# A nanobody against a Paramecium RING domain

The target is a RING-type domain-containing protein from Paramecium, possibly represented here by just one domain.

Target sequence: MIQIVEERSEGQQSQQFGIDEAISRRWDEVANQLRQEIQQLERQMWQNNVDRMFQKGNGVPKKYLQKLKQMKMGKSNRQCSICCNQFEKDELIIQLPCKHIYHKFCVESWLQNSTKCPNCRADVLEELRGLEK

Starting nanobody: QVQLQESGGGLVQAGGSLRLSCAASGNTRNVLIMGWYRQAPGKEREFVAGIILNFLTNYADSVKGRFTISRDNAKNTVYLQMNSLKPEDTAVYYCAVTLVNPRTGRLTPLYWGQGTQVTVSS

This is the structural model for those sequences.
């Protein structure tokens, strides 16, 4: 039904609109709150699954992954050889000690089960251990 | 936006096999994680298998050794090969994806497919 406005005097109309608006806003607030809670549960579920994927790798340990040089990409027509997508401006990239570059998430995923650069096979873990000196 | 289209569900006898497919279309450049969830009647939706890019996989314990997830990067399609099916595998199977924002590193919430029914009869 479009409106109930014409059933009442102006004072009653104002009170009816005020109550209808308050009820509508409360339903919107409840709906938004439920959406946020569902999103939080979905994020936790995915995070748990992502953590499982990274827990059992025989590649580069997390503490050394955190030492990799992370940068934002400038203008480029180069591509990440892991995903084969061209780099775009301001994307997060990692430069390995051998100077090859990749998207951050691509190379971190690759280094879960390998210690070697995808392009030149340089041992990333050995080079990062050398930097501790 | 990413649109997901699932296929491959159906009725199969226990011990049989099915292969589910889920094709992603739209803005697929940043799809990082693809996977499968399932929901049996009266139960909560549960994780089945996930794949990052095309090489890093994870499986629920209840399906390890029987199910294999894979991804065809050229087709932006994830597959679930389900072997040695049991009646308890009966459920609606949902494709799910998460994108990464390549500039912030944050993952999106899950995008869901519409689901495909798998029924395993004894």
């Amino acid at each position: 039904m479009i409106q109930i406005v014409e059933e009442r005097s102006e004072g009653q109309q104002s009170q009816q609109f005020g109550i209808d608006e308050a009820i509508s806003r409360r339903w919107d607030e409840v709906a938004n709150q439920l959406r946020q809670e569902i999103q939080q549960l979905e994020r936790q579920m995915w995070q748990n699954n992502v953590d499982r994927m990274f827990q059992k790798g025989n590649g580069v340990p997390k503490k050394y992954l955190q030492k990799l040089k992370q940068m934002k990409m400038g203008k480029s027509n180069r591509q990440c050889s892991i995903c084969c997508n061209q780099f775009e401006k301001d994307e997060l990239i990692i430069q390995l000690p051998c100077k090859h570059i990749y998207h951050k998430f691509c190379v971190e995923s690759w280094l879960q089960n390998s210690t070697k650069c995808p392009n030149c096979r340089a041992d990333v873990l050995e080079e990062l251990r050398g930097l501790e000196k | 936006q990413v649109q997901l289209q699932e296929s491959g569900g159906g009725l199969v006898q226990a011990g049989g096999s099915l292969r589910l497919s889920c094709a992603a279309s739209g803005n697929t450049r940043n799809v990082l994680i693809m996977g499968w969830y399932r929901q049996a009647p009266g139960k909560e939706r549960e994780f089945v298998a996930g794949i990052i890019l095309n090489f890093l996989t994870n499986y629920a314990d209840s399906v390890k050794g029987r199910f294999t997830i894979s991804r065809d990067n050229a087709k932006n399609t994830v597959y679930l090969q389900m072997n040695s099916l049991k009646p308890e595998d009966t459920a609606v199977y949902y494709c799910a994806v998460t994108l990464v924002n390549p500039r912030t590193g944050r993952l999106t919430p899950l995008y869901w497919g519409q689901g495909t029914q798998v029924t395993v009869s004894s």

The site spans helical residues from Trp46 to Phe54 and from Lys104 to Asn113, loop residues between Ile82 and Lys89, and strand residues Asp90 to Leu92 and His103. Both chains are numbered sequentially, without an antibody numbering scheme.

All structures and binding effects here are computed predictions, and none has been tested by experiment. Each round alters the parent, the best design so far.

## CDR3 and the edges of the site

Round 1 makes Pro102Glu in CDR3, and the variant is superior by the score. Like proline, glutamate packs against target Glu91 and forms a backbone hydrogen bond with Leu92, but it also reaches His103. Elsewhere, binder Ile33 and Ile52 meet target Phe105, and binder Leu53 meets Cys83. Removing the rigid proline ring may let the loops settle more closely. This variant becomes the parent.

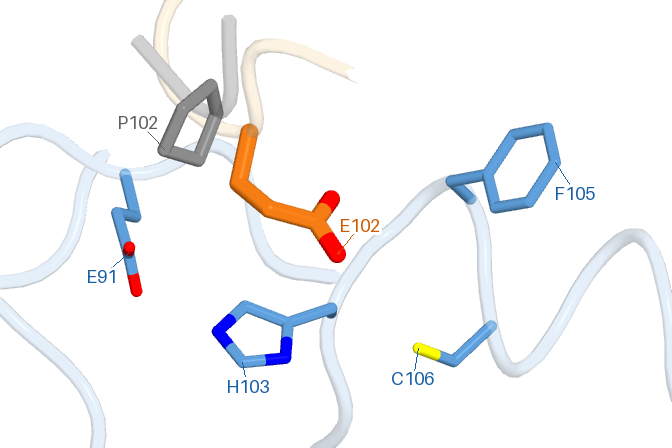
Pro102Glu beside target Glu91, His103, Phe105 and Cys106, with the old side chain gray, the new one orange and target residues blue. Here and below, any dashes link polar atoms that lie close in one sampled model; the text counts only contacts that most of the models share.

Round 2 combines Asn58Ser in CDR2 with Gly105Ser in CDR3, and the score is essentially unchanged. Ser58 still packs on target Met53 but lacks asparagine's hydrogen bond to Lys56. Ser105 only grazes target Leu92 and Lys104, while binder Leu53 gains contact with Ile82. The parent stays.

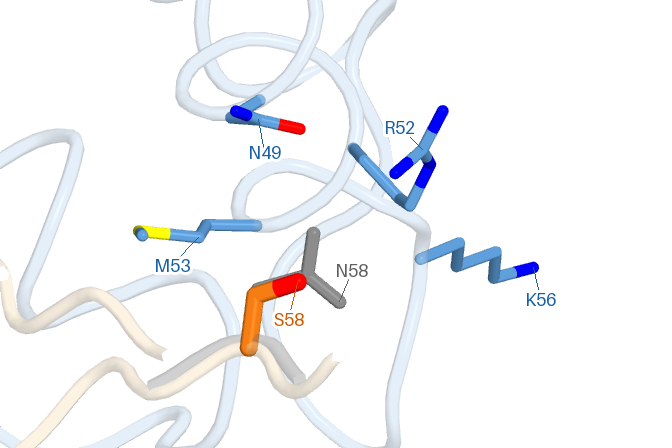
Asn58Ser with target Asn49, Arg52, Met53 and Lys56.

In round 3, Arg103Leu is far inferior by the score. The parent's arginine forms a salt bridge with target Glu88, hydrogen-bonds to the Lys89 backbone and packs against Asp90 and Glu91. Leucine offers this acidic patch neither charge nor a side-chain donor, which probably explains why the variant has no reliable pose.

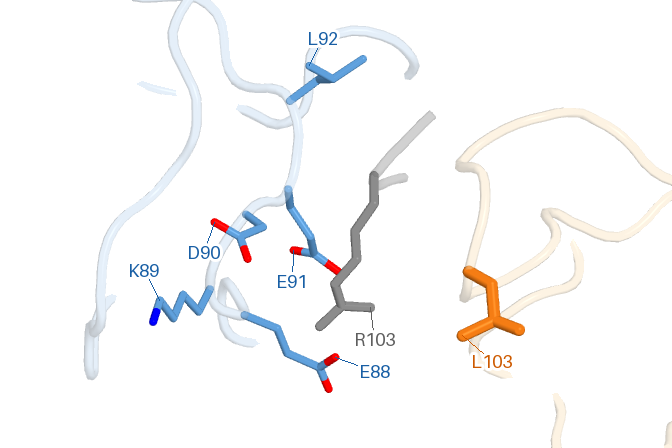
Arg103Leu, overlaid on the parent's pose, with target Glu88 through Leu92.

## The helical face and its neighbors

Round 4 tries Phe55Tyr in CDR2, which proves far inferior by the score. Phenylalanine lies against target Ile82, Ser109 and Trp110, whereas the tyrosine variant cannot be placed with confidence. The only addition is a hydroxyl, so this largely nonpolar spot may lack the room or the hydrogen-bond partner it needs.

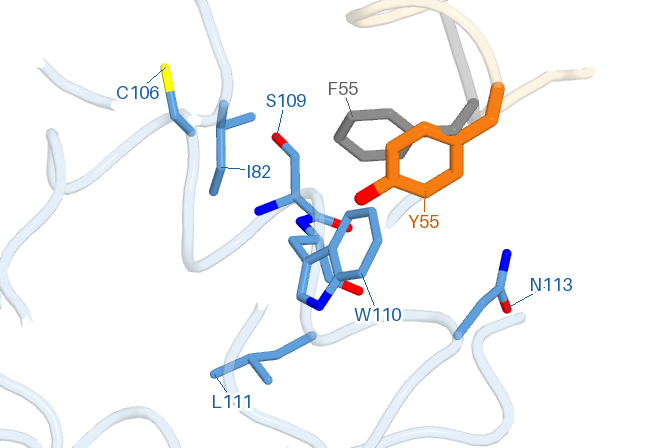
Phe55Tyr, overlaid on the parent's pose, with target Ile82, Cys106, Ser109, Trp110, Leu111 and Asn113.

Round 5 pairs Leu32Phe in CDR1 with Arg103Asn, and the result is far inferior by the score, with no dependable pose. Phenylalanine adds bulk where leucine packs on target Phe105, and asparagine is too short and uncharged to reproduce arginine's salt bridge. Round 3 suggests that losing arginine could suffice, so Phe32 cannot be judged separately.

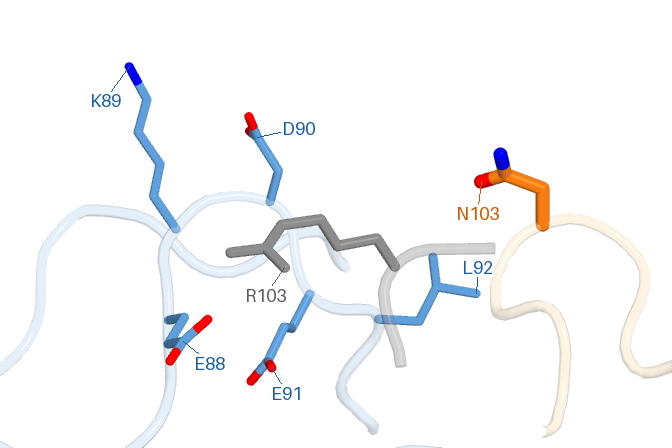
Arg103Asn, overlaid on the parent's pose, with target Glu88 through Leu92.

Gly50Ala, the CDR2 substitution of round 6, is far inferior by the score. Glycine only brushes target Met53, yet adding a methyl group leaves the binding arrangement uncertain. The contacts do not explain so large an effect.

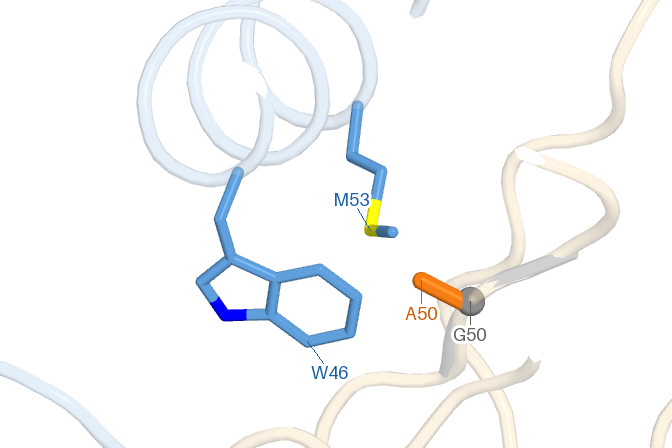
Gly50Ala, overlaid on the parent's pose, with target Trp46 and Met53.

Round 7 introduces Leu53Asp in CDR2, and by the score it is far inferior. Leucine packs against target Cys83 and Cys106, while the aspartate variant finds no convincing pose. Burying a carboxylate there would cost it its surrounding water with no obvious compensation.

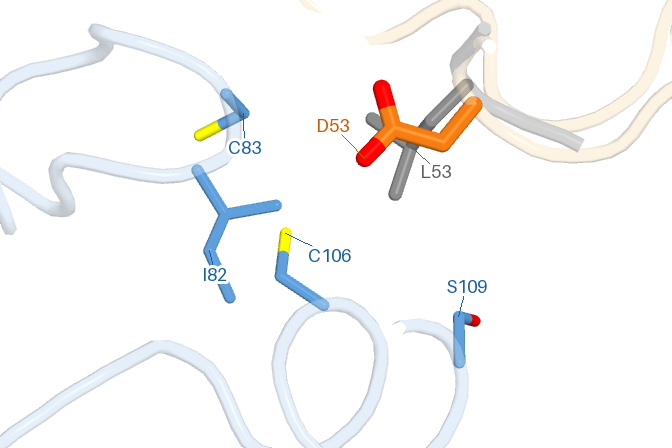
Leu53Asp, overlaid on the parent's pose, with target Ile82, Cys83, Cys106 and Ser109.

In round 8, Leu32Thr is about level with the parent by the score. Threonine keeps the contact with target Phe105, suggesting that a smaller, more polar residue is acceptable here. Binder Leu56 and Ala96 gain contacts with target Met53 and Trp46, respectively, while binder Leu53 loses Cys83. The substitution is not kept.

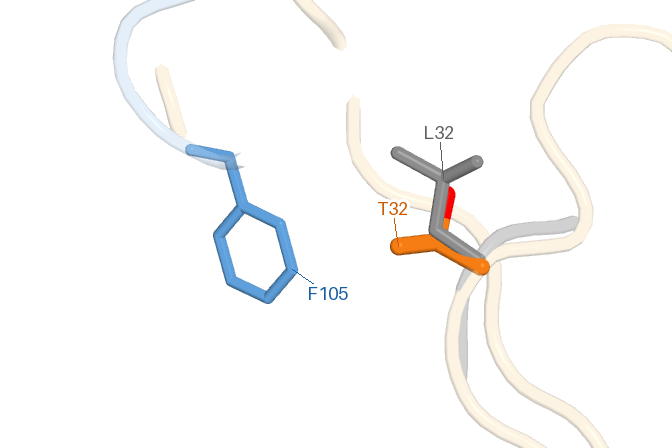
Leu32Thr with target Phe105.

Round 9 tests Phe55Ile, which is far inferior by the score. No trustworthy pose remains to replace phenylalanine's packing on target Ile82, Ser109 and Trp110. Isoleucine is hydrophobic but branched and shorter, so this result and the tyrosine result together suggest a need for a flat, nonpolar ring. The parent still carries only Pro102Glu.

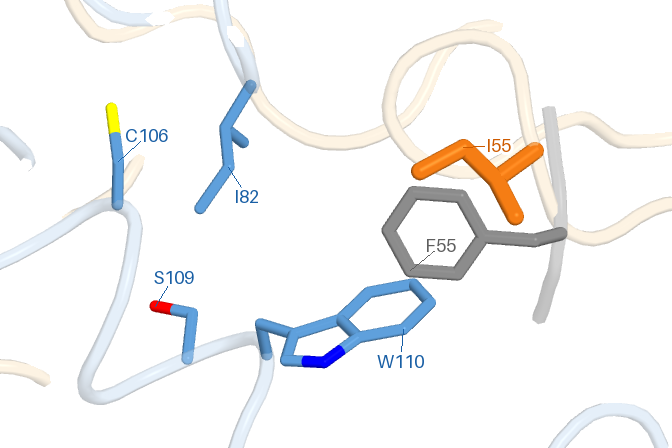
Phe55Ile with target Ile82, Cys106, Ser109 and Trp110.

## The strand edge and the Met53 flank

Round 10 makes Glu102Tyr and Gly105Ser, a pair that is superior by the score. Tyrosine preserves the contacts with target Glu91, Leu92 and His103, and adds packing on Cys83 and a hydrogen bond to Asn85. Its ring and hydroxyl seem suited to this mixed surface, and it removes a negative charge beside Glu91. Ser105 lightly touches target Leu92, Lys104 and Phe105, and binder Leu56 gains Met53. The contacts point toward tyrosine, although this round alone cannot divide the credit. Both substitutions pass into the new parent.

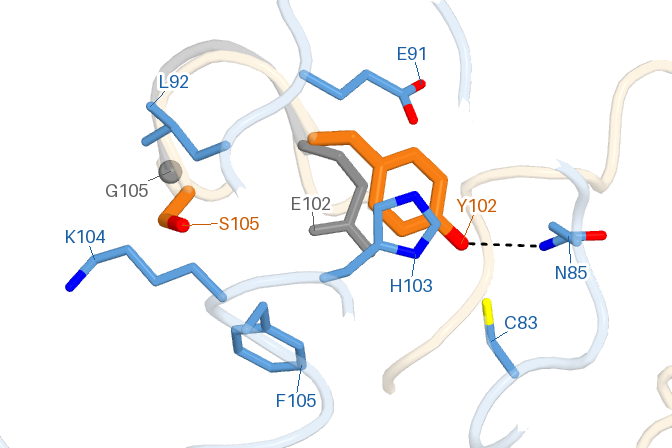
Glu102Tyr and Gly105Ser with target Cys83, Asn85, Glu91, Leu92, His103, Lys104 and Phe105.

Round 11 joins Gly50Asp with Phe55Val, and the variant is far inferior by the score. The pose shifts, and Asp50 forms a salt bridge with target Arg52, but Val55 makes no stable contact in place of phenylalanine's packing. Some new contacts appear, while binder Ile33, Tyr37 and Ile52 lose target Phe105, Trp46 and Phe54, respectively. Both positions have already proved sensitive, so either substitution could be responsible.

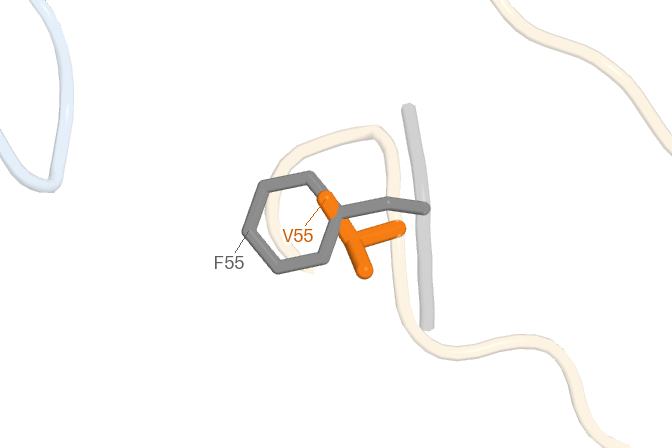
Phe55Val, with the parent overlaid on the new pose and no target residue near enough to draw.

In round 12, Asn58Ser alone is superior by the score and is carried forward. Asparagine packs only on target Met53, whereas serine also hydrogen-bonds to its backbone and reaches Phe54. Binder Phe47 gains Met53 as Ile52 and Leu56 lose it, and binder Leu107 meets target Gln47. The shorter side chain may permit a closer approach. This design differs from the round 2 variant only in having tyrosine rather than glutamate at 102, which supports a contribution from tyrosine and suggests that serine's value depends on context.

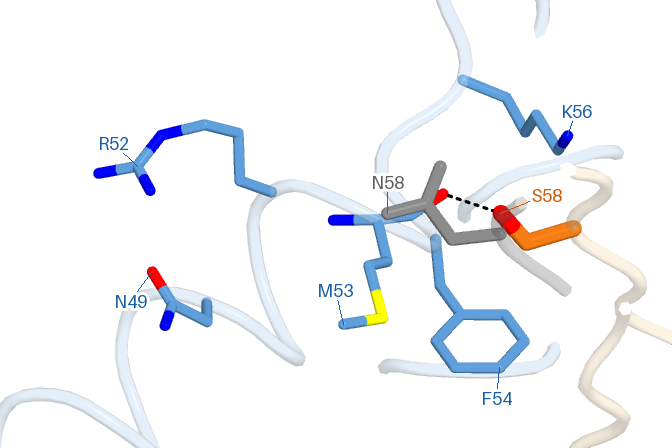
Asn58Ser with target Asn49, Arg52, Met53, Phe54 and Lys56.

Round 13 makes Ser58Gly, which is comparable to the parent by the score. Glycine gives up the hydrogen bond and only skims target Met53, Phe54 and Gln55, but binder Thr57 gains a backbone hydrogen bond with Gln55. Small size may therefore matter more than the hydroxyl. Serine stays.

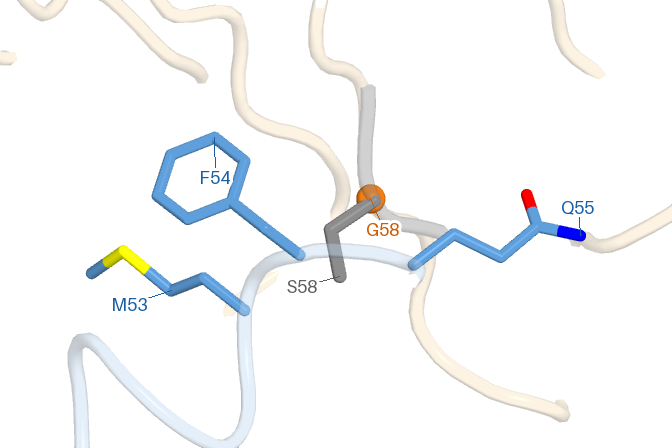
Ser58Gly with target Met53, Phe54 and Gln55.

Tyr102His, in round 14, is inferior by the score. Histidine retains target Glu91, Leu92 and His103 but loses Cys83 and Asn85, presumably for lack of reach. Despite added packing by binder Ile33 and Phe47, the hydrogen bonds from binder Ser58 to Met53 and from Thr98 to Trp46 also disappear. Tyrosine is retained.

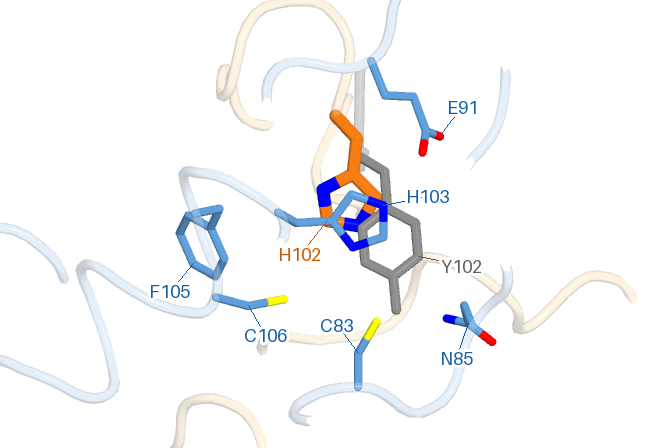
Tyr102His with target Cys83, Asn85, Glu91, His103, Phe105 and Cys106.

Round 15 combines Gly50Ala with Leu56Ile, and this variant is inferior by the score. Ala50 packs on target Met53, where the parent's glycine only grazes Phe54. Ile56 keeps Ser109 and Gln112 but trades Phe54 and Lys56 for Met53, and binder Ser58 loses its hydrogen bond and its Phe54 contact. Alanine can evidently fit in this background, though the pair appears to disturb the packing around it. The two effects cannot be separated, and neither substitution is kept.

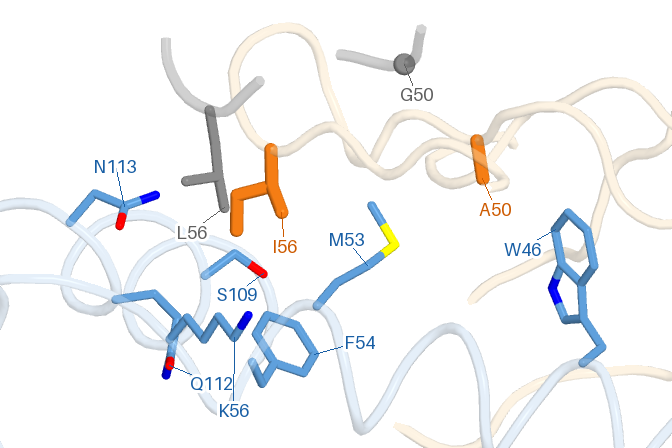
Leu56Ile and Gly50Ala with target Trp46, Met53, Phe54, Lys56, Ser109, Gln112 and Asn113.

## The complete interface

The best design comes from round 12 and carries Asn58Ser, Pro102Tyr and Gly105Ser. It is far superior to the start by the score, and its predicted interface is confident.

Final nanobody: QVQLQESGGGLVQAGGSLRLSCAASGNTRNVLIMGWYRQAPGKEREFVAGIILNFLTSYADSVKGRFTISRDNAKNTVYLQMNSLKPEDTAVYYCAVTLVNYRTSRLTPLYWGQGTQVTVSS

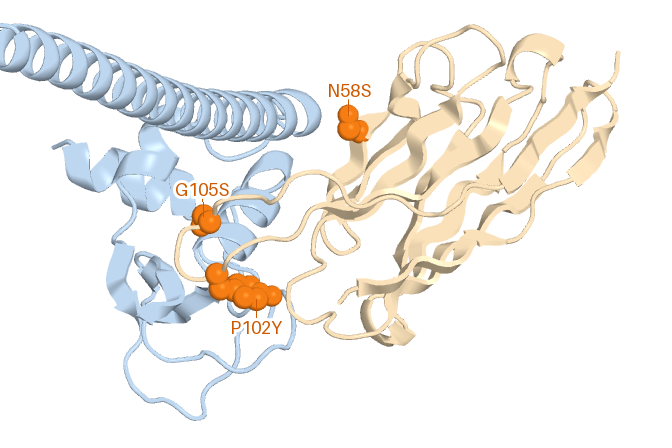
The final complex, with the target pale blue, the binder pale orange and side chains that differ from the start as orange spheres.

The predictions favor a binder that meets the target's acidic patch with a long, positive side chain, Arg103, and its Ile82, Trp110 and cysteine surface with nonpolar Phe55 and Leu53. At binder position 102 they favor tyrosine, which spans from the strand to Cys83 and Asn85. Beside the target's Met53 and Phe54, they favor glycine at 50 and a small residue at 58, with leucine retained at 56. Binder position 32 accepts leucine or threonine, and Ser105 has no demonstrated benefit of its own. Binder Arg29, salt-bridged to Glu88 and Glu91, and the residues covering target Trp46 and Phe105 complete the modeled interface, though most are never varied.

The changes to avoid, by these predictions, are removing the charge at 103, placing a carboxylate at 53, adding a hydroxyl or losing the ring at 55, enlarging residue 50 and shortening tyrosine to histidine at 102.